A nanobody against an Aeromonas phage tail assembly chaperone

A lone tyrosine is the only aromatic residue in this site on a phage tail assembly chaperone from Aeromonas. It sits on a helix rich in glutamines and acidic side chains, beside a proline-rich loop that adds more negative charge. The structures and binding effects that follow are model predictions, and experiments could tell a different story.

Target sequence: MNNIDWSQKITPSMRAAEIAKSVRALRDSKLSESGWLVERHRDELEHLTSTALSAEQYVELQAYRQQLRDWPEQPGWPNIEMPSPPDWLALLLK

Starting nanobody: QVQLQESGGGLVQAGDSLRLSCAASGRTFYIRAMGWFRQAPGKEREFVAGISLRSGSAHYADFVKGRFTISRDNVKNTVYLQMNSLKPEDTAVYYCAAGPGPSLYGSERYVAYWGQGTQVTVSS

Folding the sequences together gives this model.
Amino acid sequence: MNNIDWSQKITPSMRAAEIAKSVRALRDSKLSESGWLVERHRDELEHLTSTALSAEQYVELQAYRQQLRDWPEQPGWPNIEMPSPPDWLALLLK
Amino acid sequence: QVQLQESGGGLVQAGDSLRLSCAASGRTFYIRAMGWFRQAPGKEREFVAGISLRSGSAHYADFVKGRFTISRDNVKNTVYLQMNSLKPEDTAVYYCAAGPGPSLYGSERYVAYWGQGTQVTVSS
């Protein structure tokens, strides 16, 4: 007896739609988890305090986040690699 | 942080070839695309060529018209720009660029690191 449930067969079109939905959700999550770092940096600059991120780290973060925002609009999406987060970012999100 | 070091610029005659090199050092794990921009005197910096470091997929500005070829050596963390059939209008400072996405998409908005630039001068 074959244990495959044919009523649950996933077509190529349905699989593509699920992949796109999942990749968009991942992109949104990466923007959401890193957004507080942008807000803190701007607040620190506005209040003339020292900043936890260096100017170089802030540029890296903003390049990464800009790539994430535009990622779904790029040729080949969702089948292109996710932008690479700065190596220091994961340490700050723990 | 990442440092980009260009080399290979110089003075040549129209019709000549040059090969530019850009070596990346430091925390290169962050870099997923590299490429070249150029800036002629009195003009805005413009995209020349870019390459994905993972796929090797290359993109070129329209003015290149098959004259330039970008390539990579991931062992050396280096990209090259082979420039053939050079014209006086190719005279510019050529900047290496690198970013965290799969491509620079011809835009400075995706660049996280810039080199210091190398001068290319093409005389008629």

Numbering runs sequentially along each chain, not by an antibody scheme. The nanobody's CDR3 lies across the target helix, which carries Glu60, Ala63, Tyr64, Gln66, Gln67 and Asp70. CDR1 and CDR2 reach Glu81, Ser84 and Asp87 in the target loop. Every substitution is in the binder, and each mutant is built from and compared with the current lead, at first the starting nanobody.

1. Tyr30 to Ser, in CDR1, is predicted to improve binding. The tyrosine lies against target Glu60 and Ser84 through Pro86, and hydrogen-bonds to the Glu60 backbone. Serine only grazes the loop, but binder Arg32 gains packing against target Glu81, so removing the ring may let CDR1 settle more comfortably. This mutant becomes the current lead.

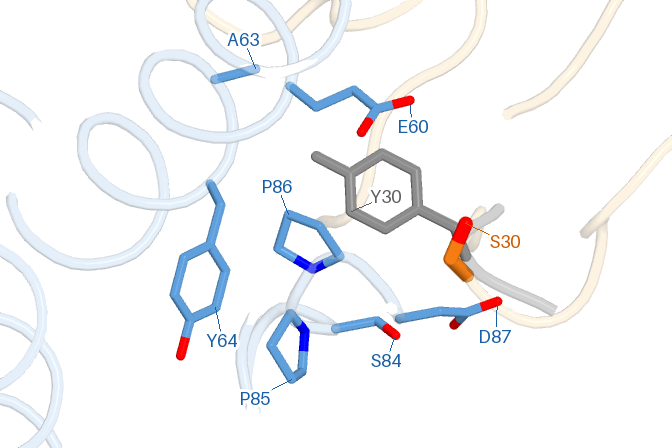
Tyr30 to Ser near target Glu60 and Ser84 through Asp87, with the old side chain gray, the new one orange and target residues blue. Dashes in these pictures mark polar contacts in a single prediction; some don't hold up in repeat predictions, and the text doesn't count them.

2. Pro100 to Tyr with Arg109 to Lys, both in CDR3, is predicted to leave a much poorer binder. Pro100 nestles against target Ala63, Tyr64 and Ser84, while Arg109 lies along Gln66 and pairs with Asp70. The mutant has no reliable placement, so its contacts are unknown and neither substitution can be singled out. Both are dropped.

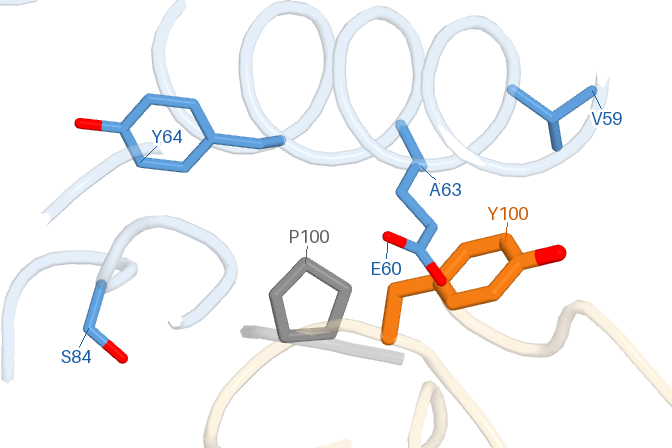
Pro100 to Tyr, with target Glu60, Ala63, Tyr64 and Ser84.

3. Tyr113 to Leu, in CDR3, signals a large loss of predicted affinity. The tyrosine rests against target Glu60 and hydrogen-bonds to it. Leucine offers neither a flat ring nor a hydroxyl for that acidic side chain, which may be why no convincing complex emerges. Tyr113 stays.

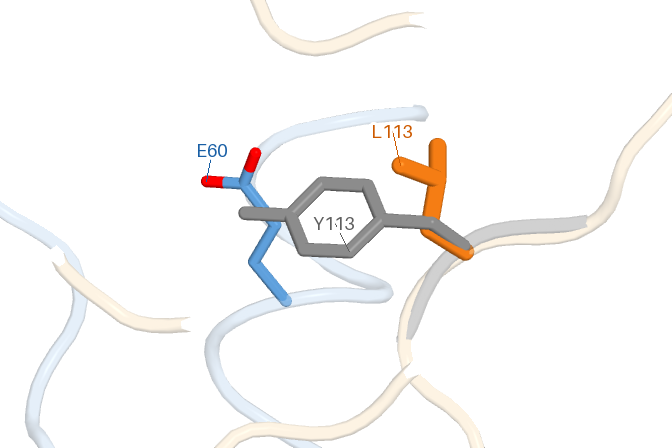
Tyr113 to Leu near target Glu60, with the mutant laid onto the earlier pose.

4. The CDR3 mutant carrying Gly101 to Ile and Pro102 to Gly falls far behind the current lead in modelled binding. Gly101 just brushes target Gln67 and Pro83, and Pro102 sits against Gln67 and Glu81. Adding bulk at one position and flexibility at the next could reshape the loop, but the mutant's pose is too uncertain to say. The pair is discarded.

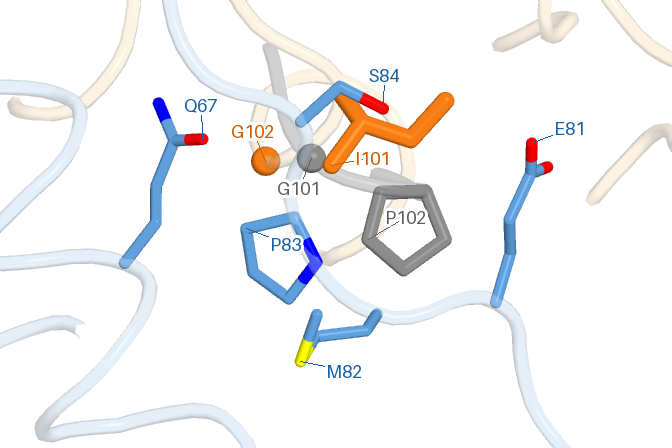
Gly101 to Ile and Pro102 to Gly, with target Gln67 and Glu81 through Ser84.

5. The predicted effect of Tyr110 to Phe, in CDR3, is a large reduction in binding. Tyr110 lies over target Gln66, Gln67 and Asp70 and hydrogen-bonds to the aspartate. Phenylalanine lacks only the hydroxyl, yet the binder can no longer be placed reliably, which suggests that this bond helps anchor it. The tyrosine is retained.

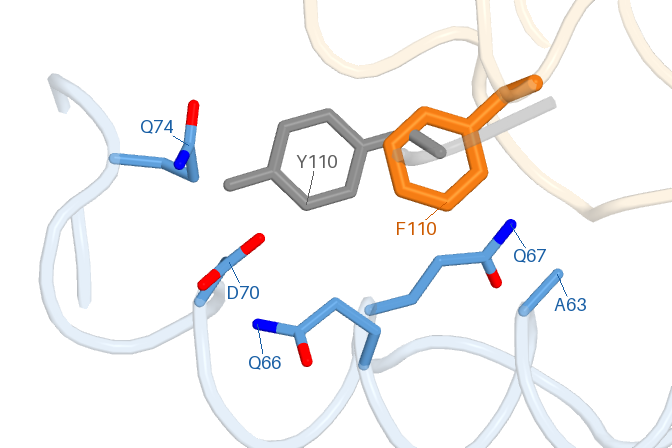
Tyr110 to Phe, with target Gln66, Gln67 and Asp70.

6. Gly101 to Ala, Ser103 to Thr and Tyr105 to Asn together make a far weaker binder in the prediction. In the current lead, this stretch of CDR3 forms a backbone hydrogen bond from Ser103 to target Gln67 and sets Tyr105 against target Gln74. With no trustworthy pose for the mutant, the loss cannot be apportioned, and none of the three is kept.

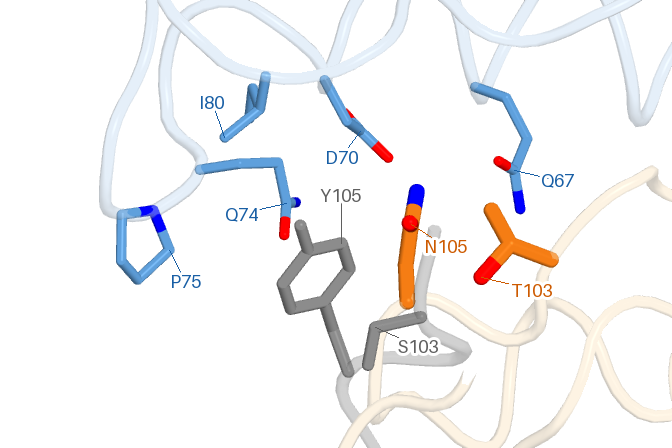
Tyr105 to Asn and Ser103 to Thr, with target Gln67, Gln74 and Pro75.

7. Ser30 to Tyr, Pro100 to Phe and Pro102 to Gly point to a steep drop in computed affinity. They restore the CDR1 ring and remove the prolines that meet target Ala63, Tyr64 and Glu81. Proline restricts the backbone, so CDR3 may lose its shape, though the uncertain pose leaves that a guess. The current lead stands.

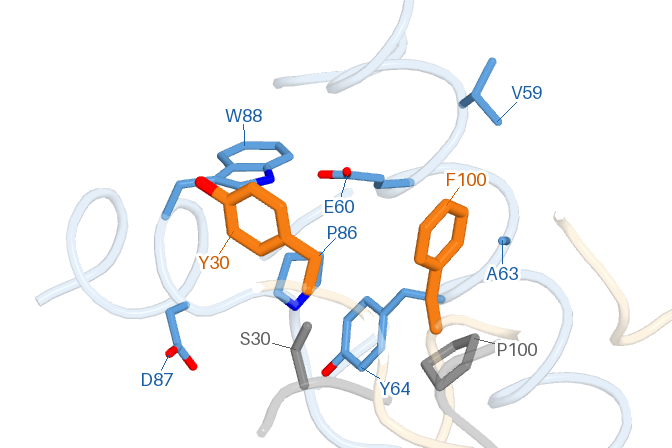
Pro100 to Phe and Ser30 to Tyr, with target Glu60, Ala63, Tyr64 and Asp87.

8. With Arg27 to Thr, Gly101 to Ser and Tyr113 to Phe, the binder is predicted to underperform the current lead badly. The substitutions remove the CDR1 charge that pairs with target Asp87, add a side chain near Gln67 and Pro83, and take a hydroxyl away from Glu60. No dependable complex forms in the model, and any of them could be responsible. All are set aside.

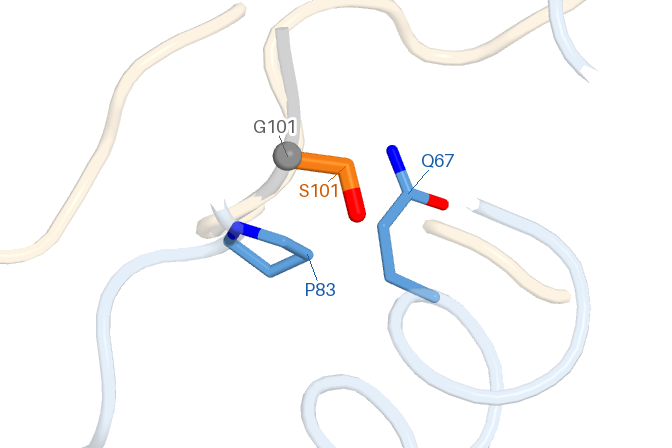
Gly101 to Ser near target Gln67 and Pro83, with the mutant laid onto the earlier pose.

9. Tyr110 to Lys sharply reduces predicted binding. Lysine could in principle pair with target Asp70, but its flexible chain is a poor stand-in for a ring spread over Gln66 and Gln67, and the pose becomes unreliable. Taken with the phenylalanine mutant, this suggests that the position needs ring and hydroxyl together. Tyr110 stays.

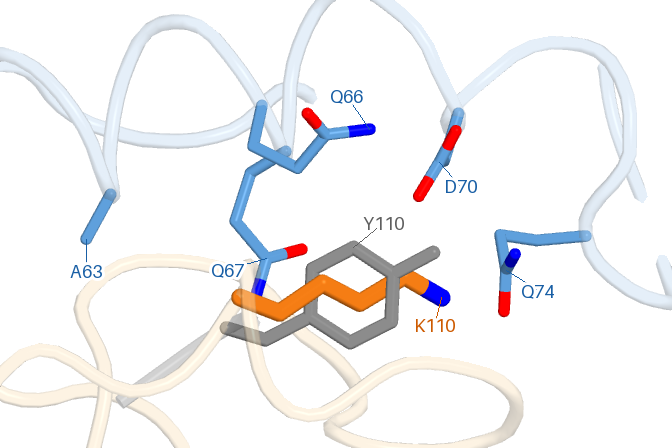
Tyr110 to Lys, with target Gln66, Gln67 and Asp70.

10. Arg27 to Asn is expected to leave a much poorer binder. Arginine lies against target Asp87 and forms a salt bridge with it, whereas asparagine is short and neutral. Losing that attraction may matter in this background, but without a credible pose, a change in CDR1 shape is just as plausible. Arg27 is kept.

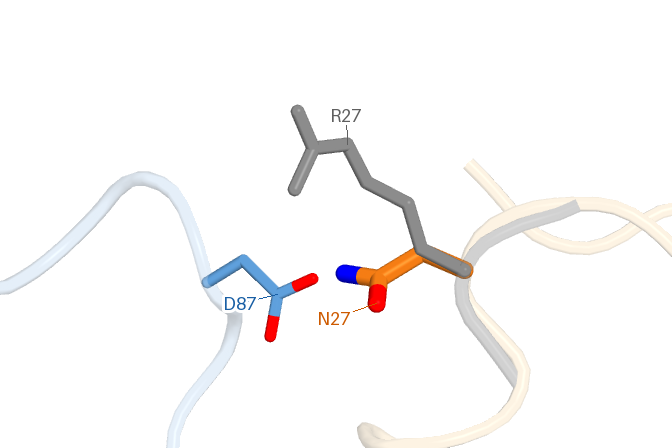
Arg27 to Asn near target Asp87, with the mutant laid onto the earlier pose.

11. For Phe29 to Arg with Gly101 to Glu, the forecast is a large affinity loss. Phe29, in CDR1, leans on target Asp87, which an arginine might suit. Glutamate, however, brings bulk and negative charge to a spot near target Glu81. The mutant cannot be placed with confidence, so the cause remains open and both are dropped.

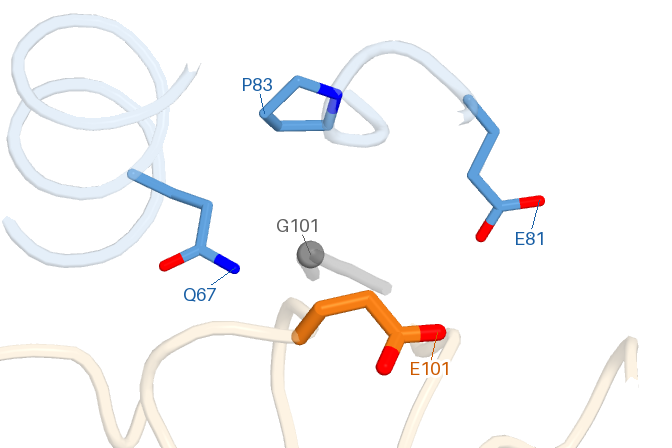
Gly101 to Glu near target Gln67, Glu81 and Pro83, with the mutant laid onto the earlier pose.

12. The mutant carrying Phe29 to Ser and Ser57 to Ile outperforms the current lead in predicted binding. Ser29 hydrogen-bonds to target Asp87, plausibly a better partner for a carboxylate than the old ring. Binder Arg27 gives up its salt bridge there, so that bridge is evidently dispensable here, and Pro100 loses its packing against target Ser84. Position 57, in CDR2, has no steady target contact either way, but its share cannot be separated. Both substitutions go forward.

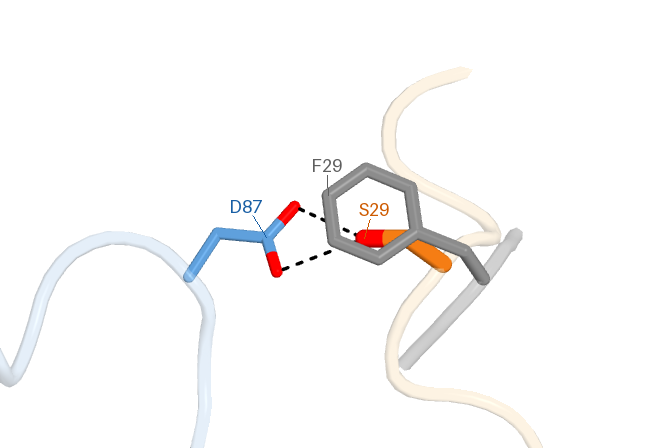
Phe29 to Ser, with target Asp87.

13. Arg27 to Trp, Ser29 to Asp and Pro100 to Phe greatly reduce computed binding. Trp27 settles against target Asp87, but Asp29 replaces the hydrogen bond to that residue with a like charge. Phe100 keeps the backbone bond to target Ser84 and extends its contacts to Glu60 and Pro86, while binder Pro102 slips off Gln67. Repulsion is a reasonable suspect, though it is not tested alone. The current lead is unchanged.

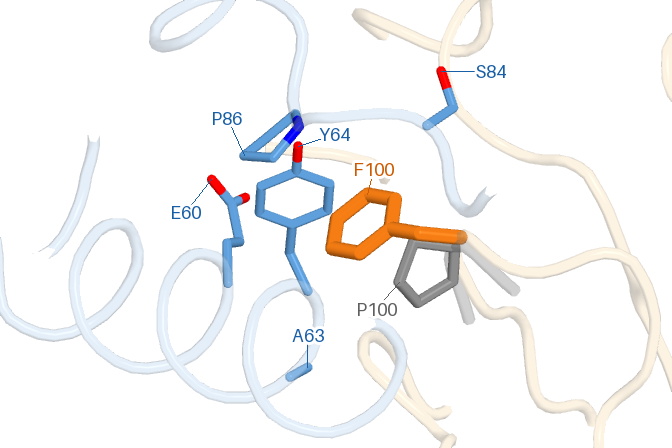
Pro100 to Phe, with target Glu60, Ala63, Tyr64, Ser84 and Pro86.

14. Arg27 to Gly, Arg32 to Lys and Tyr113 to Phe are predicted to give a far poorer binder. Arg27 now only skims target Asp87, but Arg32 pairs with Glu81 and rests on Ser84. Lysine keeps the charge without arginine's broad hydrogen-bonding head, and Phe113 lacks a hydroxyl for target Glu60. The pose is too doubtful to separate these effects, and none is adopted.

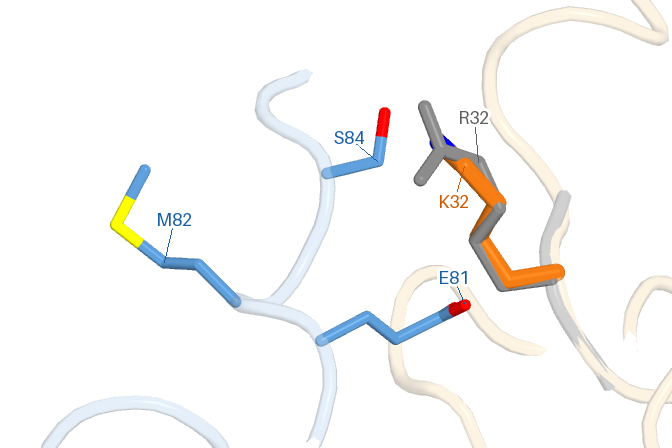
Arg32 to Lys near target Glu81 and Ser84, with the mutant laid onto the earlier pose.

15. Arg109 to Ser registers as a large loss in modelled affinity. Serine is too short to follow arginine along target Gln66 and has no charge for Asp70. The binder has no reliable placement, so the missing length, the missing charge or both may be the cause. Arg109 remains.

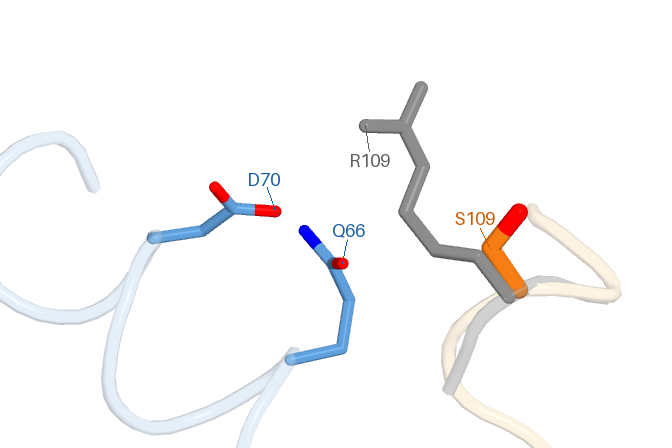
Arg109 to Ser near target Gln66 and Asp70, with the mutant laid onto the earlier pose.

16. The binder with Ser52 to Gly, in CDR2, is predicted to bind better than the current lead. Neither residue makes a steady target contact, so the interface does not explain the gain, and an effect on loop shape is only conjecture. Gly52 is carried forward.

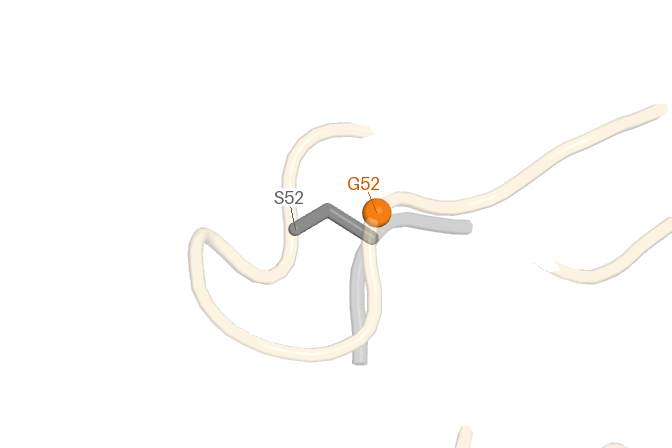
Ser52 to Gly, with no target residue close enough to be drawn.

17. The effect of Ser30 to Tyr with Gly52 to Ser is a large predicted reduction. Where Ser30 skirts the target loop, the tyrosine now lies against target Glu56, and binder Arg32 loses its salt bridge to Glu81. This fits the idea that a ring at position 30 unsettles CDR1, although the mutant also undoes the gain from Gly52. Ser30 and Gly52 stay.

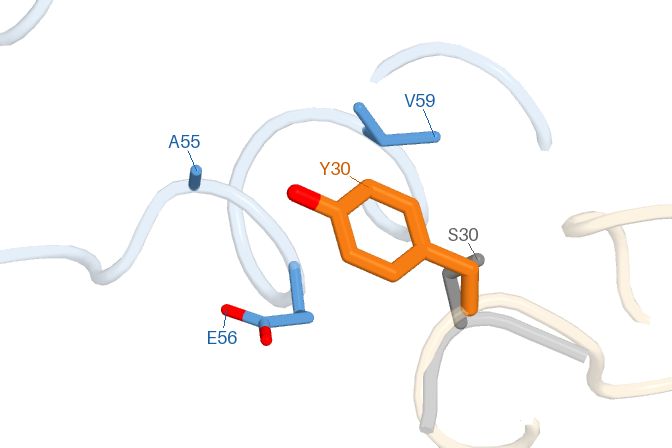
Ser30 to Tyr near target Ala55, Glu56 and Val59, with the old binder laid onto the new pose.

18. Ile31 to Val, Ala58 to Thr and Tyr105 to His are predicted to make a better binder. Positions 31 and 58 have no steady target contact before or after, and His105 gives up the tyrosine's hold on target Gln74 and Pro75. Binder Ala112 gains contact with target Glu60, while Pro102 leaves Glu81 and Arg109 loses its salt bridge to Asp70. These shifts do not readily explain the gain, and no one substitution can claim it. All three enter the current lead.

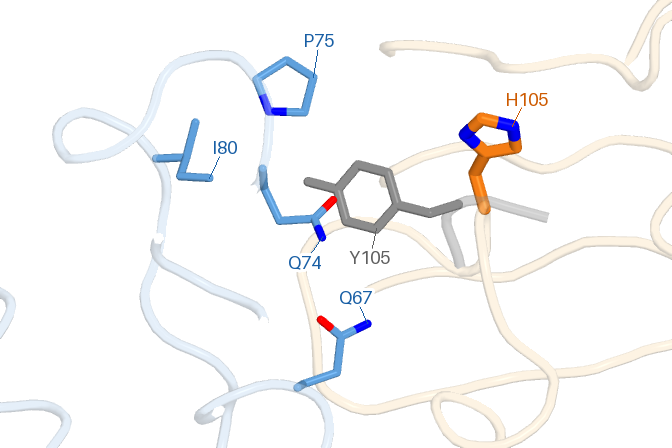
Tyr105 to His, with target Gln67, Gln74, Pro75 and Ile80.

19. Arg32 to Tyr, Gly101 to Glu and Tyr113 to Asn bring a large fall in predicted affinity. The binder takes a different pose, with Tyr32 hydrogen-bonding to target Gln66 and Arg69, and Glu101 to target Tyr58. Asn113 has no steady contact. The new bonds apparently do not make up for the lost holds on target Glu81, Ser84 and Glu60, and the mutant is discarded.

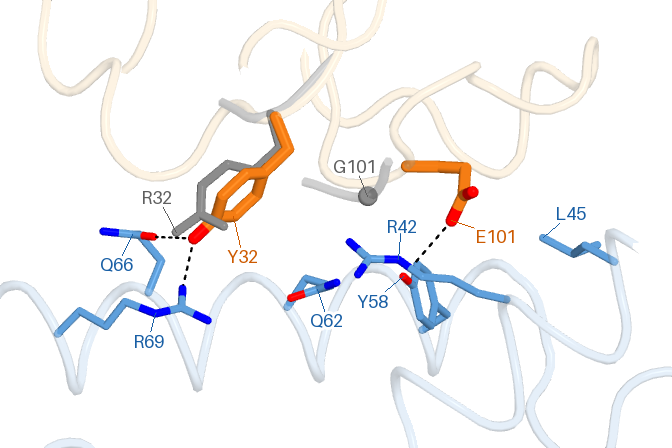
Arg32 to Tyr and Gly101 to Glu near target Tyr58, Gln66 and Arg69, with the old binder laid onto the new pose.

The best design overall is mutant 18, which has a confidently modelled interface and is predicted to bind far better than the start. Its new residues are Ser29, Ser30, Val31, Gly52, Ile57, Thr58 and His105.

Final nanobody: QVQLQESGGGLVQAGDSLRLSCAASGRTSSVRAMGWFRQAPGKEREFVAGIGLRSGITHYADFVKGRFTISRDNVKNTVYLQMNSLKPEDTAVYYCAAGPGPSLHGSERYVAYWGQGTQVTVSS

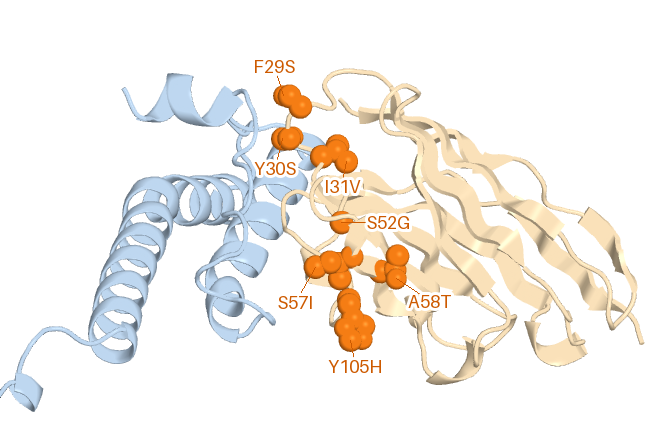
The final complex, with the target pale blue, the binder pale orange and side chains that differ from the start as orange spheres.

On the target helix, the predictions favor binder tyrosines at 110 and 113, each supplying a ring and a hydrogen bond, to Asp70 and Glu60 respectively. They also favor Arg109 along target Gln66, even without a persistent salt bridge. Binder Pro100 fits against target Ala63 and Tyr64, and backbone hydrogen bonds tie Pro100 to target Ser84 and Ser103 to target Gln67. On the target loop, the favored design offers Arg32 and Arg54 to Glu81 and the small, polar Ser29 to Asp87, with serine at 30 and glycine at 52 behind them.

The predictions argue against removing the Tyr110 hydroxyl, replacing Tyr113 with leucine, cutting Arg109 back to serine, swapping Arg27 for asparagine or restoring the ring at 30. Side chains at 101, aromatics at 100 and added acids near the target's carboxylates also look unfavorable, though these appear only alongside other substitutions.